Student: The target is an archaeal transcriptional regulator of the ArsR family, and the site is a mostly helical patch of its surface.

The target sequence is: MEKNDIKEKLRDLVIEEEISPEHVEKIKRFIRLTKKGQIVFVTPKEKLPLRGQILLYLLGKKLAKELELVDKESASNEEISRGLDADYFQVTARLSELKSQNYVLSVERGEYIIVLARLKEILDRLESMIQEKV

The starting design, an 87-residue minibinder, is: GEESEDEEEEEEFLELYEEYVDEFEERRRERAEEIIRNSGMDEEERRRRYREMGERLEDMIEEMLEEFRRARDEESIERIFRRFLNQ

Predicted complex (target, then binder):
């Protein structure tokens, strides 16, 4: 009986959670980063619903953290509200909806990150949101 | 598969949640804006108070959704919603 056979089968349960170059090419259609890690929208953010803007903001924070431009990948309701110039209550409600849909996680009270296991679905939805504006 | 039934039920549940959360946020936001507009606070204090009321919103939504998950029918969900809204 090989003890390593069970470990190998258990690794099939592990979901990849890294951002691939293909993901980056899709993200670049929506946002870019400054040298200080600030998120800049390539498409005017007003052409996206607020939930899309929040997802892109958190994706941008994740990328900025990977590039060591910022200290953390999470963002608070207040940070998101200020960064998007969006109403705090509306941001809070959209975050609650995104959390219930498992697109974002709360890592501490009032601090959120993107759920990378769902990144492909998130990007597909973002592309759909852009087409709806036309 | 068997997962399709669970996904359909989860999707319907999330849609119901979304409608209630949207209305809850709208009504609570309007109330917060009225309080601040009538208060005479300076801009720094207004931002601080608005955030405090918004932090209350987050806690209320989470608690309300936990109660929604335990509710057995939509009539109970509506009663829960109105109770939280009137706080």
């Amino acid at each position: 009986m090989e003890k390593n056979d069970i470990k190998e089968k258990l690794r099939d349960l592990v979901i990849e959670e890294e951002i691939s170059p293909e993901h980056v090419e899709k993200i670049k259609r929506f946002i870019r980063l400054t040298k200080k890690g600030q998120i800049v929208f390539v498409t005017p953010k007003e052409k996206l619903p607020l939930r899309g803007q929040i997802l892109l903001y958190l994706l941008g924070k994740k990328l900025a953290k990977e590039l060591e431009l910022v200290d953390k990948e999470s963002a608070s309701n207040e940070e998101i509200s200020r960064g998007l110039d969006a109403d705090y209550f509306q941001v809070t409600a959209r975050l609650s909806e995104l959390k219930s849909q498992n697109y974002v996680l709360s890592v501490e009270r009032g601090e959120y990150i993107i759920v990378l296991a769902r990144l492909k679905e998130i990007l597909d939805r973002l592309e759909s949101m852009i087409q709806e504006k036309v | 598969g068997e997962e399709s039934e669970d996904e359909e039920e989860e999707e319907e549940f999330l849609e119901l949640y979304e409608e209630y959360v949207d209305e809850f946020e709208e009504r609570r936001r309007e109330r917060a804006e009225e309080i601040i507009r009538n208060s005479g606070m300076d801009e720094e204090e207004r931002r601080r108070r608005y955030r405090e009321m918004g932090e209350r919103l987050e806690d209320m939504i989470e608690e309300m959704l936990e109660e929604f998950r335990r509710a057995r029918d939509e009539e109970s969900i509506e009663r829960i919603f109105r109770r939280f809204l009137n706080q």

How do they meet?

Tutor: The binder's first two helices lie against a target helix carrying Y88, F89, T92, A93 and S96. Charged target residues, including E78, D87, R94, E97, K99 and R109, surround that patch. All structures and binding changes here are computed predictions, with no measurement to confirm them. Each round is compared with the baseline, the best design so far.

Student: Would the E33G variant be a stronger or a weaker candidate for binding?

Tutor: Weaker, the prediction says. Binder E33, in helix 1, sits near the like charge of target D87. Glycine has no lasting target contact, while binder M53 gains one with target F89. Those changes don't explain the loss, though glycine's flexibility may destabilise the helix.

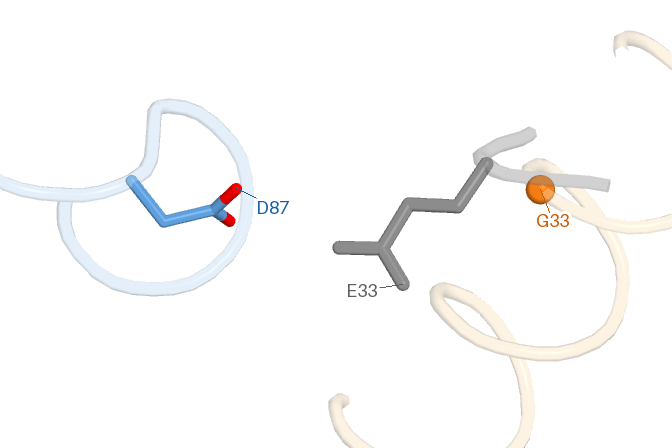
E33G beside target D87, with the old side chain in gray, the new residue in orange and the target's residues in blue. Only one of the repeated predictions is pictured each time, with dashes for its possible hydrogen bonds; the text goes by what most predictions agree on, which may be fewer bonds.

Student: If D59E were made, would binding suffer?

Tutor: Yes, it is predicted to suffer. Binder D59, in helix 2, forms a salt bridge with R109 on a target loop. Glutamate keeps the charge but holds no steady contact, so its extra length may misplace the carboxylate.

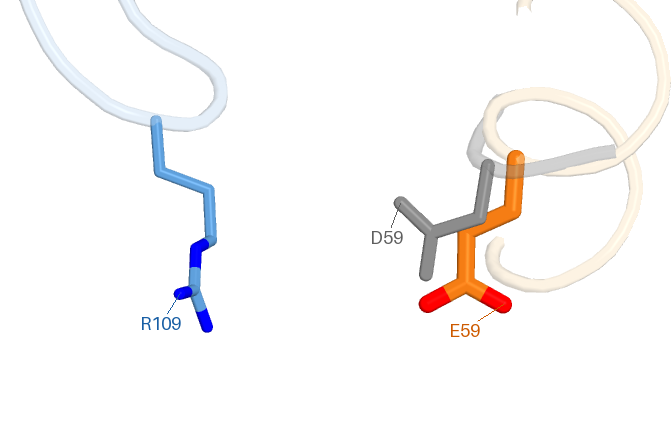
D59E, shown with target R109.

Student: Does E25M leave binding unchanged?

Tutor: No, predicted binding drops sharply. Binder E25, in helix 1, rests against target F89, Q90 and A93, close to the negative D87. Methionine would remove that charge repulsion, yet the variant has no reliably modelled binding position. Glutamate apparently suits this partly polar spot in a way that a similarly long hydrophobic chain does not.

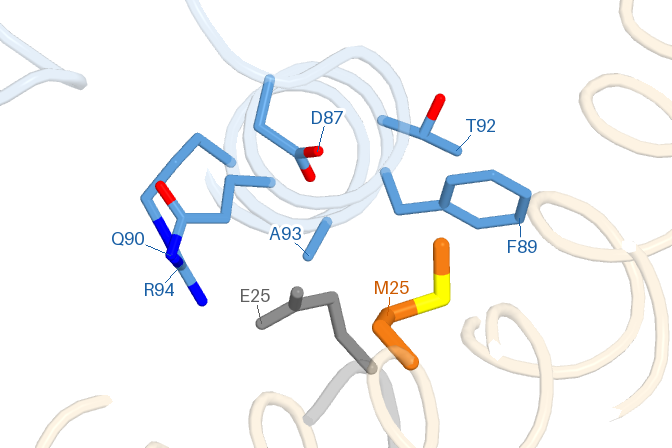
E25M among target D87, F89, Q90, T92, A93 and R94.

Student: Is D59N favourable or unfavourable for binding?

Tutor: Unfavourable, as computed. Asparagine is about the size of aspartate but uncharged, and the salt bridge to target R109 disappears with nothing in its place. Together with D59E, this suggests that the bridge needs both the charge and the shorter reach.

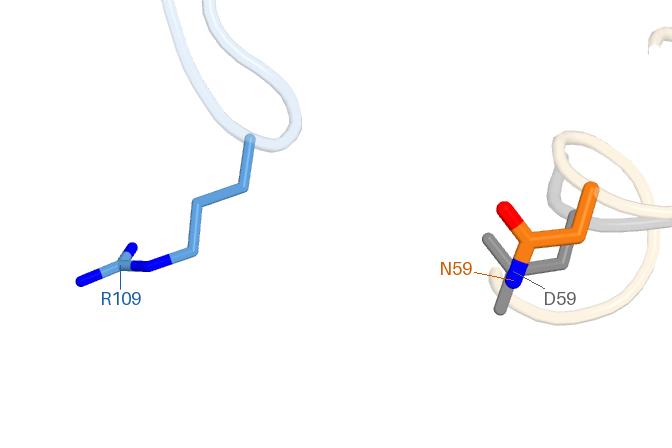
D59N, shown with target R109.

Student: Would E58P make a stronger or a weaker candidate?

Tutor: A much weaker one, by prediction. Binder E58, in helix 2, lies against target T92 and hydrogen-bonds to target Y112. Proline still touches T92 but loses the hydrogen bond. It also lacks the backbone NH that a helix relies on, so distortion probably adds to the cost.

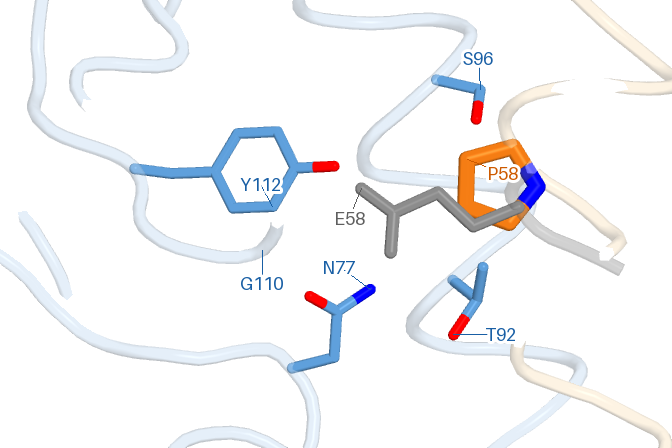
E58P with target N77, T92, S96, G110 and Y112.

Student: If Y50E were made, would binding suffer?

Tutor: Yes, it is expected to suffer badly. Binder Y50, in helix 2, hydrogen-bonds to target D87 and nestles against D87, Y88 and F89. With glutamate, no dependable arrangement of the complex emerges. The likely trouble is losing the ring while bringing a negative charge up to D87.

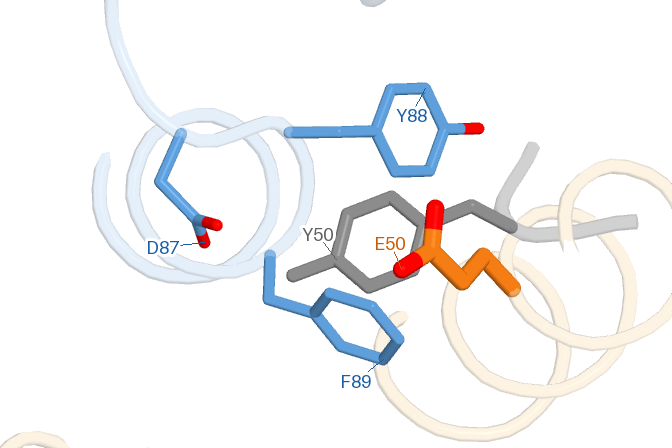
Y50E beside target D87, Y88 and F89.

Student: Does R28L leave binding unchanged?

Tutor: No, modelled binding falls steeply. Binder R28, in helix 1, only grazes target F89, yet the leucine variant cannot be placed on the target with confidence. So light a contact doesn't explain so large a loss.

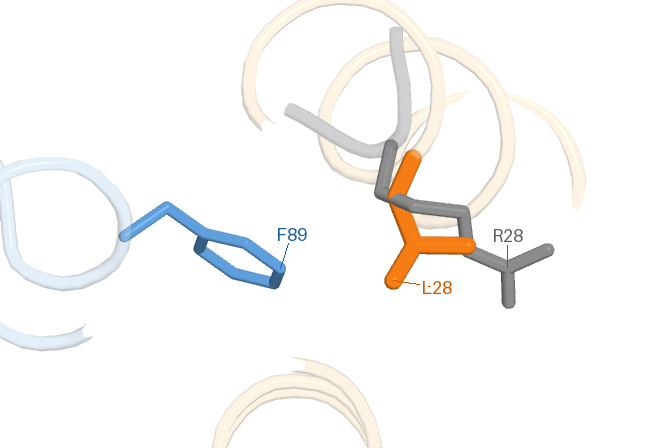
R28L next to target F89.

Student: Tell me whether L57K is favourable or unfavourable.

Tutor: Strongly unfavourable, in the prediction. Binder L57, in helix 2, presses against target F89 and T92, whereas the lysine variant's placement is uncertain. This spot probably needs a nonpolar side chain, since tucking a charge away from water without a partner is costly.

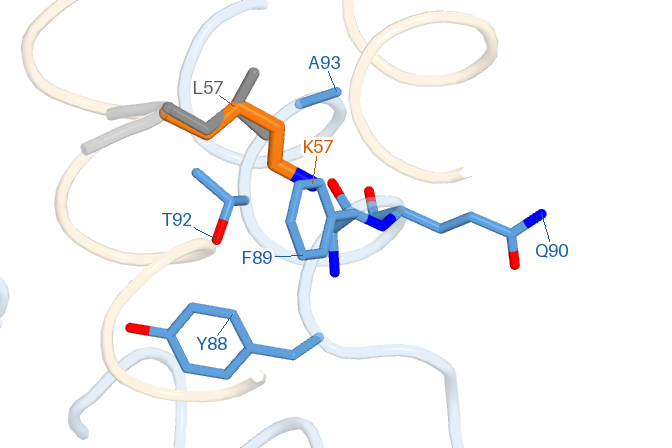
L57K, laid onto the earlier design's pose, with target Y88, F89, Q90, T92 and A93.

Student: Would the R29Y variant be stronger or weaker?

Tutor: Far weaker, as modelled. Binder R29, in helix 1, forms a salt bridge with target D87 and leans on target F89. The tyrosine variant finds no convincing fit. A ring could in principle meet F89, but it has neither arginine's charge nor its flexibility, and either may matter. The starting design is still the baseline.

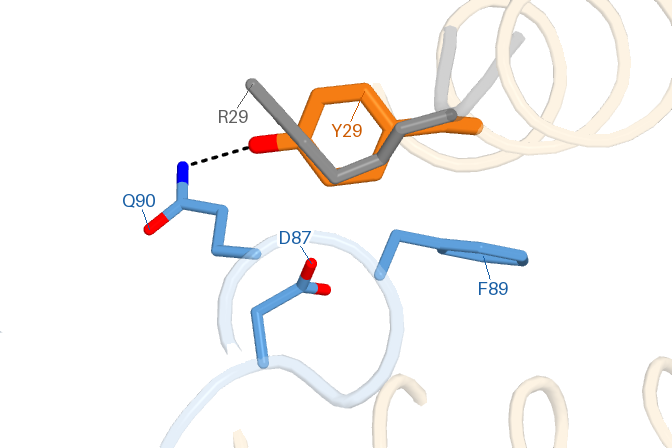
R29Y with target D87, F89 and Q90.

Student: If the binder mutation R51I were made, would binding suffer?

Tutor: No, it is actually predicted to improve. Binder R51, in helix 2, lies against target E78 and Y88, and isoleucine keeps the Y88 contact. A compact hydrophobic side chain may suit that ring better than a long, charged one.

Contacts shift elsewhere too. Binder E18 gains packing and a backbone hydrogen bond with the target's own R51, plus a salt bridge with target R125, while binder L57 loses touch with target T92. The benefit therefore may not be purely local. R51I is carried forward in the baseline.

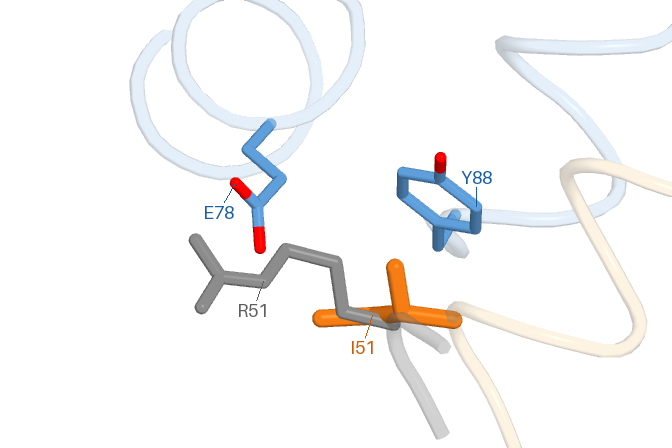
R51I beside target E78 and Y88.

Student: Does adding I61W leave binding unchanged?

Tutor: No, computed binding goes down a long way. Binder I61, in helix 2, sits against target A93 and S96, and with tryptophan the binder has no trustworthy position. Such small target side chains let helices approach closely, probably leaving too little room for a bulky indole.

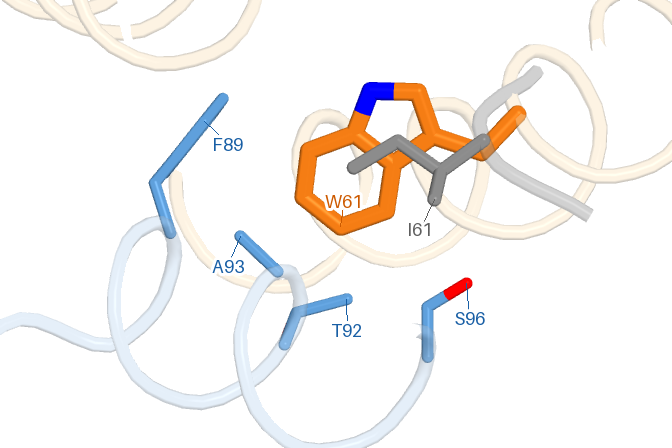
I61W with target F89, T92, A93 and S96.

Student: Is L57F favourable or unfavourable?

Tutor: Favourable, according to the prediction. In the baseline, binder L57 touches target F89 and A93. Phenylalanine keeps both and reaches T92 again. Binder R28 also settles against F89, while binder E18 gains a hydrogen bond to target Q101 and gives up the contacts it acquired with R51I.

The larger ring plausibly fills the space beside F89 better, which agrees with the nonpolar preference suggested by L57K. The baseline becomes R51I/L57F.

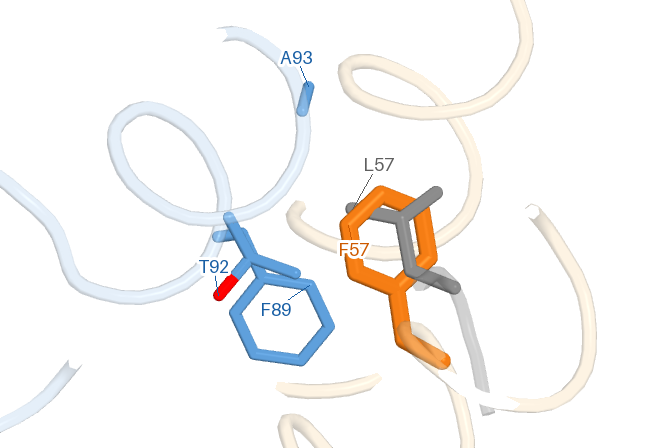
L57F against target F89, T92 and A93.

Student: On this baseline, would E25M give a stronger or a weaker candidate?

Tutor: Again a far weaker one, as predicted. This time there are contacts to inspect: methionine keeps target F89 and touches T92, but loses Q90 and A93. Salt bridges appear from binder E11, E18 and R29 to target R51, R94 and D87, respectively. Meanwhile binder E18 loses its bond to target Q101, and binder R28 leaves F89.

Such widespread change suggests that E25 helps set how helix 1 lies on the target, and that new salt bridges need not make up for disturbing it.

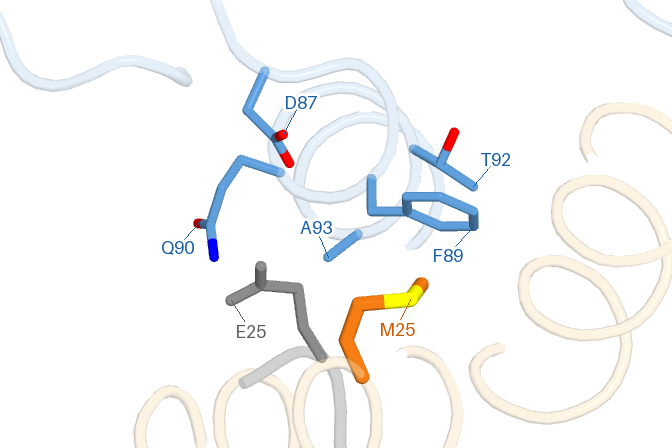
E25M with target D87, F89, Q90, T92 and A93.

Student: If E18Y were made, would binding suffer?

Tutor: No, it is expected to hold steady. In the baseline, binder E18 in helix 1 forms a salt bridge with target R51, hydrogen-bonds to Q101 and touches the like-charged E97. Tyrosine simply rests against E97 and Q101. Losing the polar bonds may be offset by packing and reduced repulsion. The baseline keeps E18.

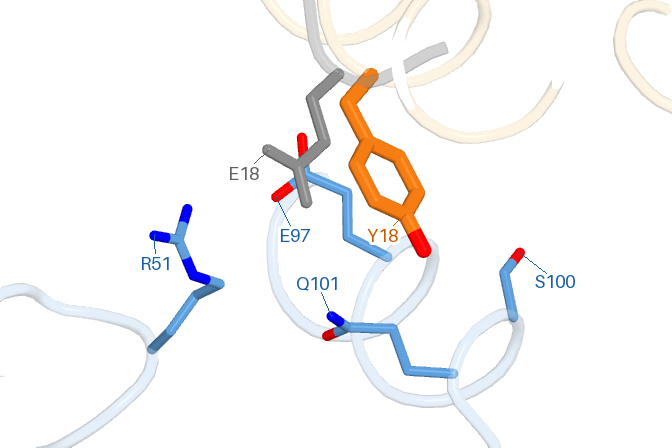
E18Y among target R51, E97, S100 and Q101.

Student: Does L14T leave binding unchanged?

Tutor: Yes, predicted binding is about the same. Neither leucine nor threonine at this helix 1 position keeps a regular contact with the target, which probably explains why a smaller, more polar residue is tolerated. The mutation is not kept.

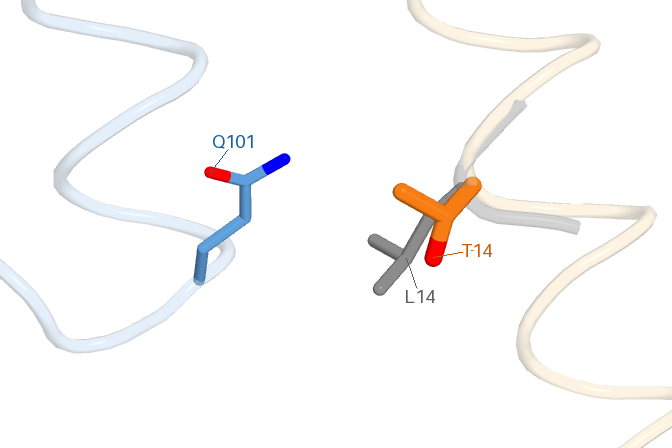
L14T, shown with target Q101.

Student: Tell me whether E8R is favourable or unfavourable.

Tutor: Neither; it looks neutral in the prediction. Binder position 8 lies early in helix 1, and neither side chain engages the target. Even a charge reversal seems to matter little that far from the site, and the baseline stays as it is.

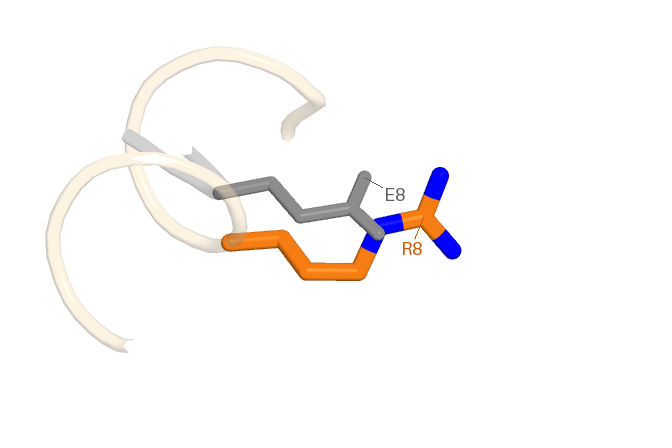
E8R, with no target residue close enough to be drawn.

Student: Would D59E be a stronger or a weaker candidate on the R51I/L57F baseline?

Tutor: Neither; it is modelled as roughly equivalent. Binder D59 now only brushes target R109, and glutamate makes no persistent contact. Binder I51 also loses a contact with target E78 that it has in this baseline. In the starting design the same mutation breaks a salt bridge, but here there is none to break, which may explain the difference. D59 stays.

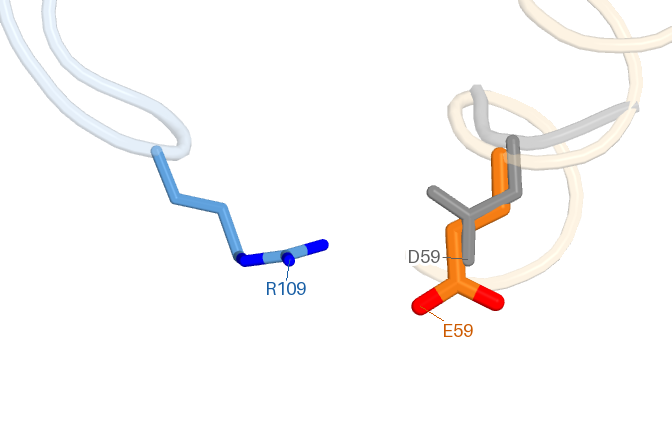
D59E, shown with target R109.

Student: Which design is the best overall?

Tutor: R51I/L57F, which is predicted to bind far better than the start and has a confidently modelled interface.

Its sequence is: GEESEDEEEEEEFLELYEEYVDEFEERRRERAEEIIRNSGMDEEERRRRYIEMGERFEDMIEEMLEEFRRARDEESIERIFRRFLNQ

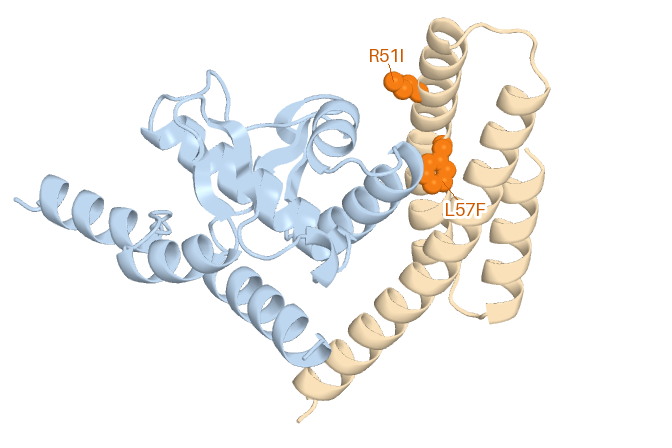
The whole final complex, with the target in pale blue, the binder in pale orange and the R51I/L57F side chains as orange spheres.

Student: What does this target want from a binder?

Tutor: The predictions favour enclosing target F89, here with binder E25, R28, R29, A32, Y50 and F57. They prefer phenylalanine at binder position 57, against target F89, T92 and A93, and compact, nonpolar isoleucine at 51, against target Y88. Modest hydrophobic side chains, binder V21 and I61, cover target A93 and S96.

Around that core, they favour residues that combine packing with polarity: tyrosine at 50, bonding to target D87, glutamate at 58, bonding to target N77 and Y112, glutamate at 25, and arginines at 28 and 29. Binder D22, R47 and E62 add salt bridges to target R94, E78 and K99, although no round tests them.

The predictions argue against lysine at 57, glutamate at 50, great bulk at 61, proline at 58 and glycine at 33, and against the more hydrophobic replacements tried at 25, 28 and 29. Binder positions 8, 14 and 18 tolerate the mutations tried, while aspartate at 59 seems to matter only when it can form its salt bridge with target R109.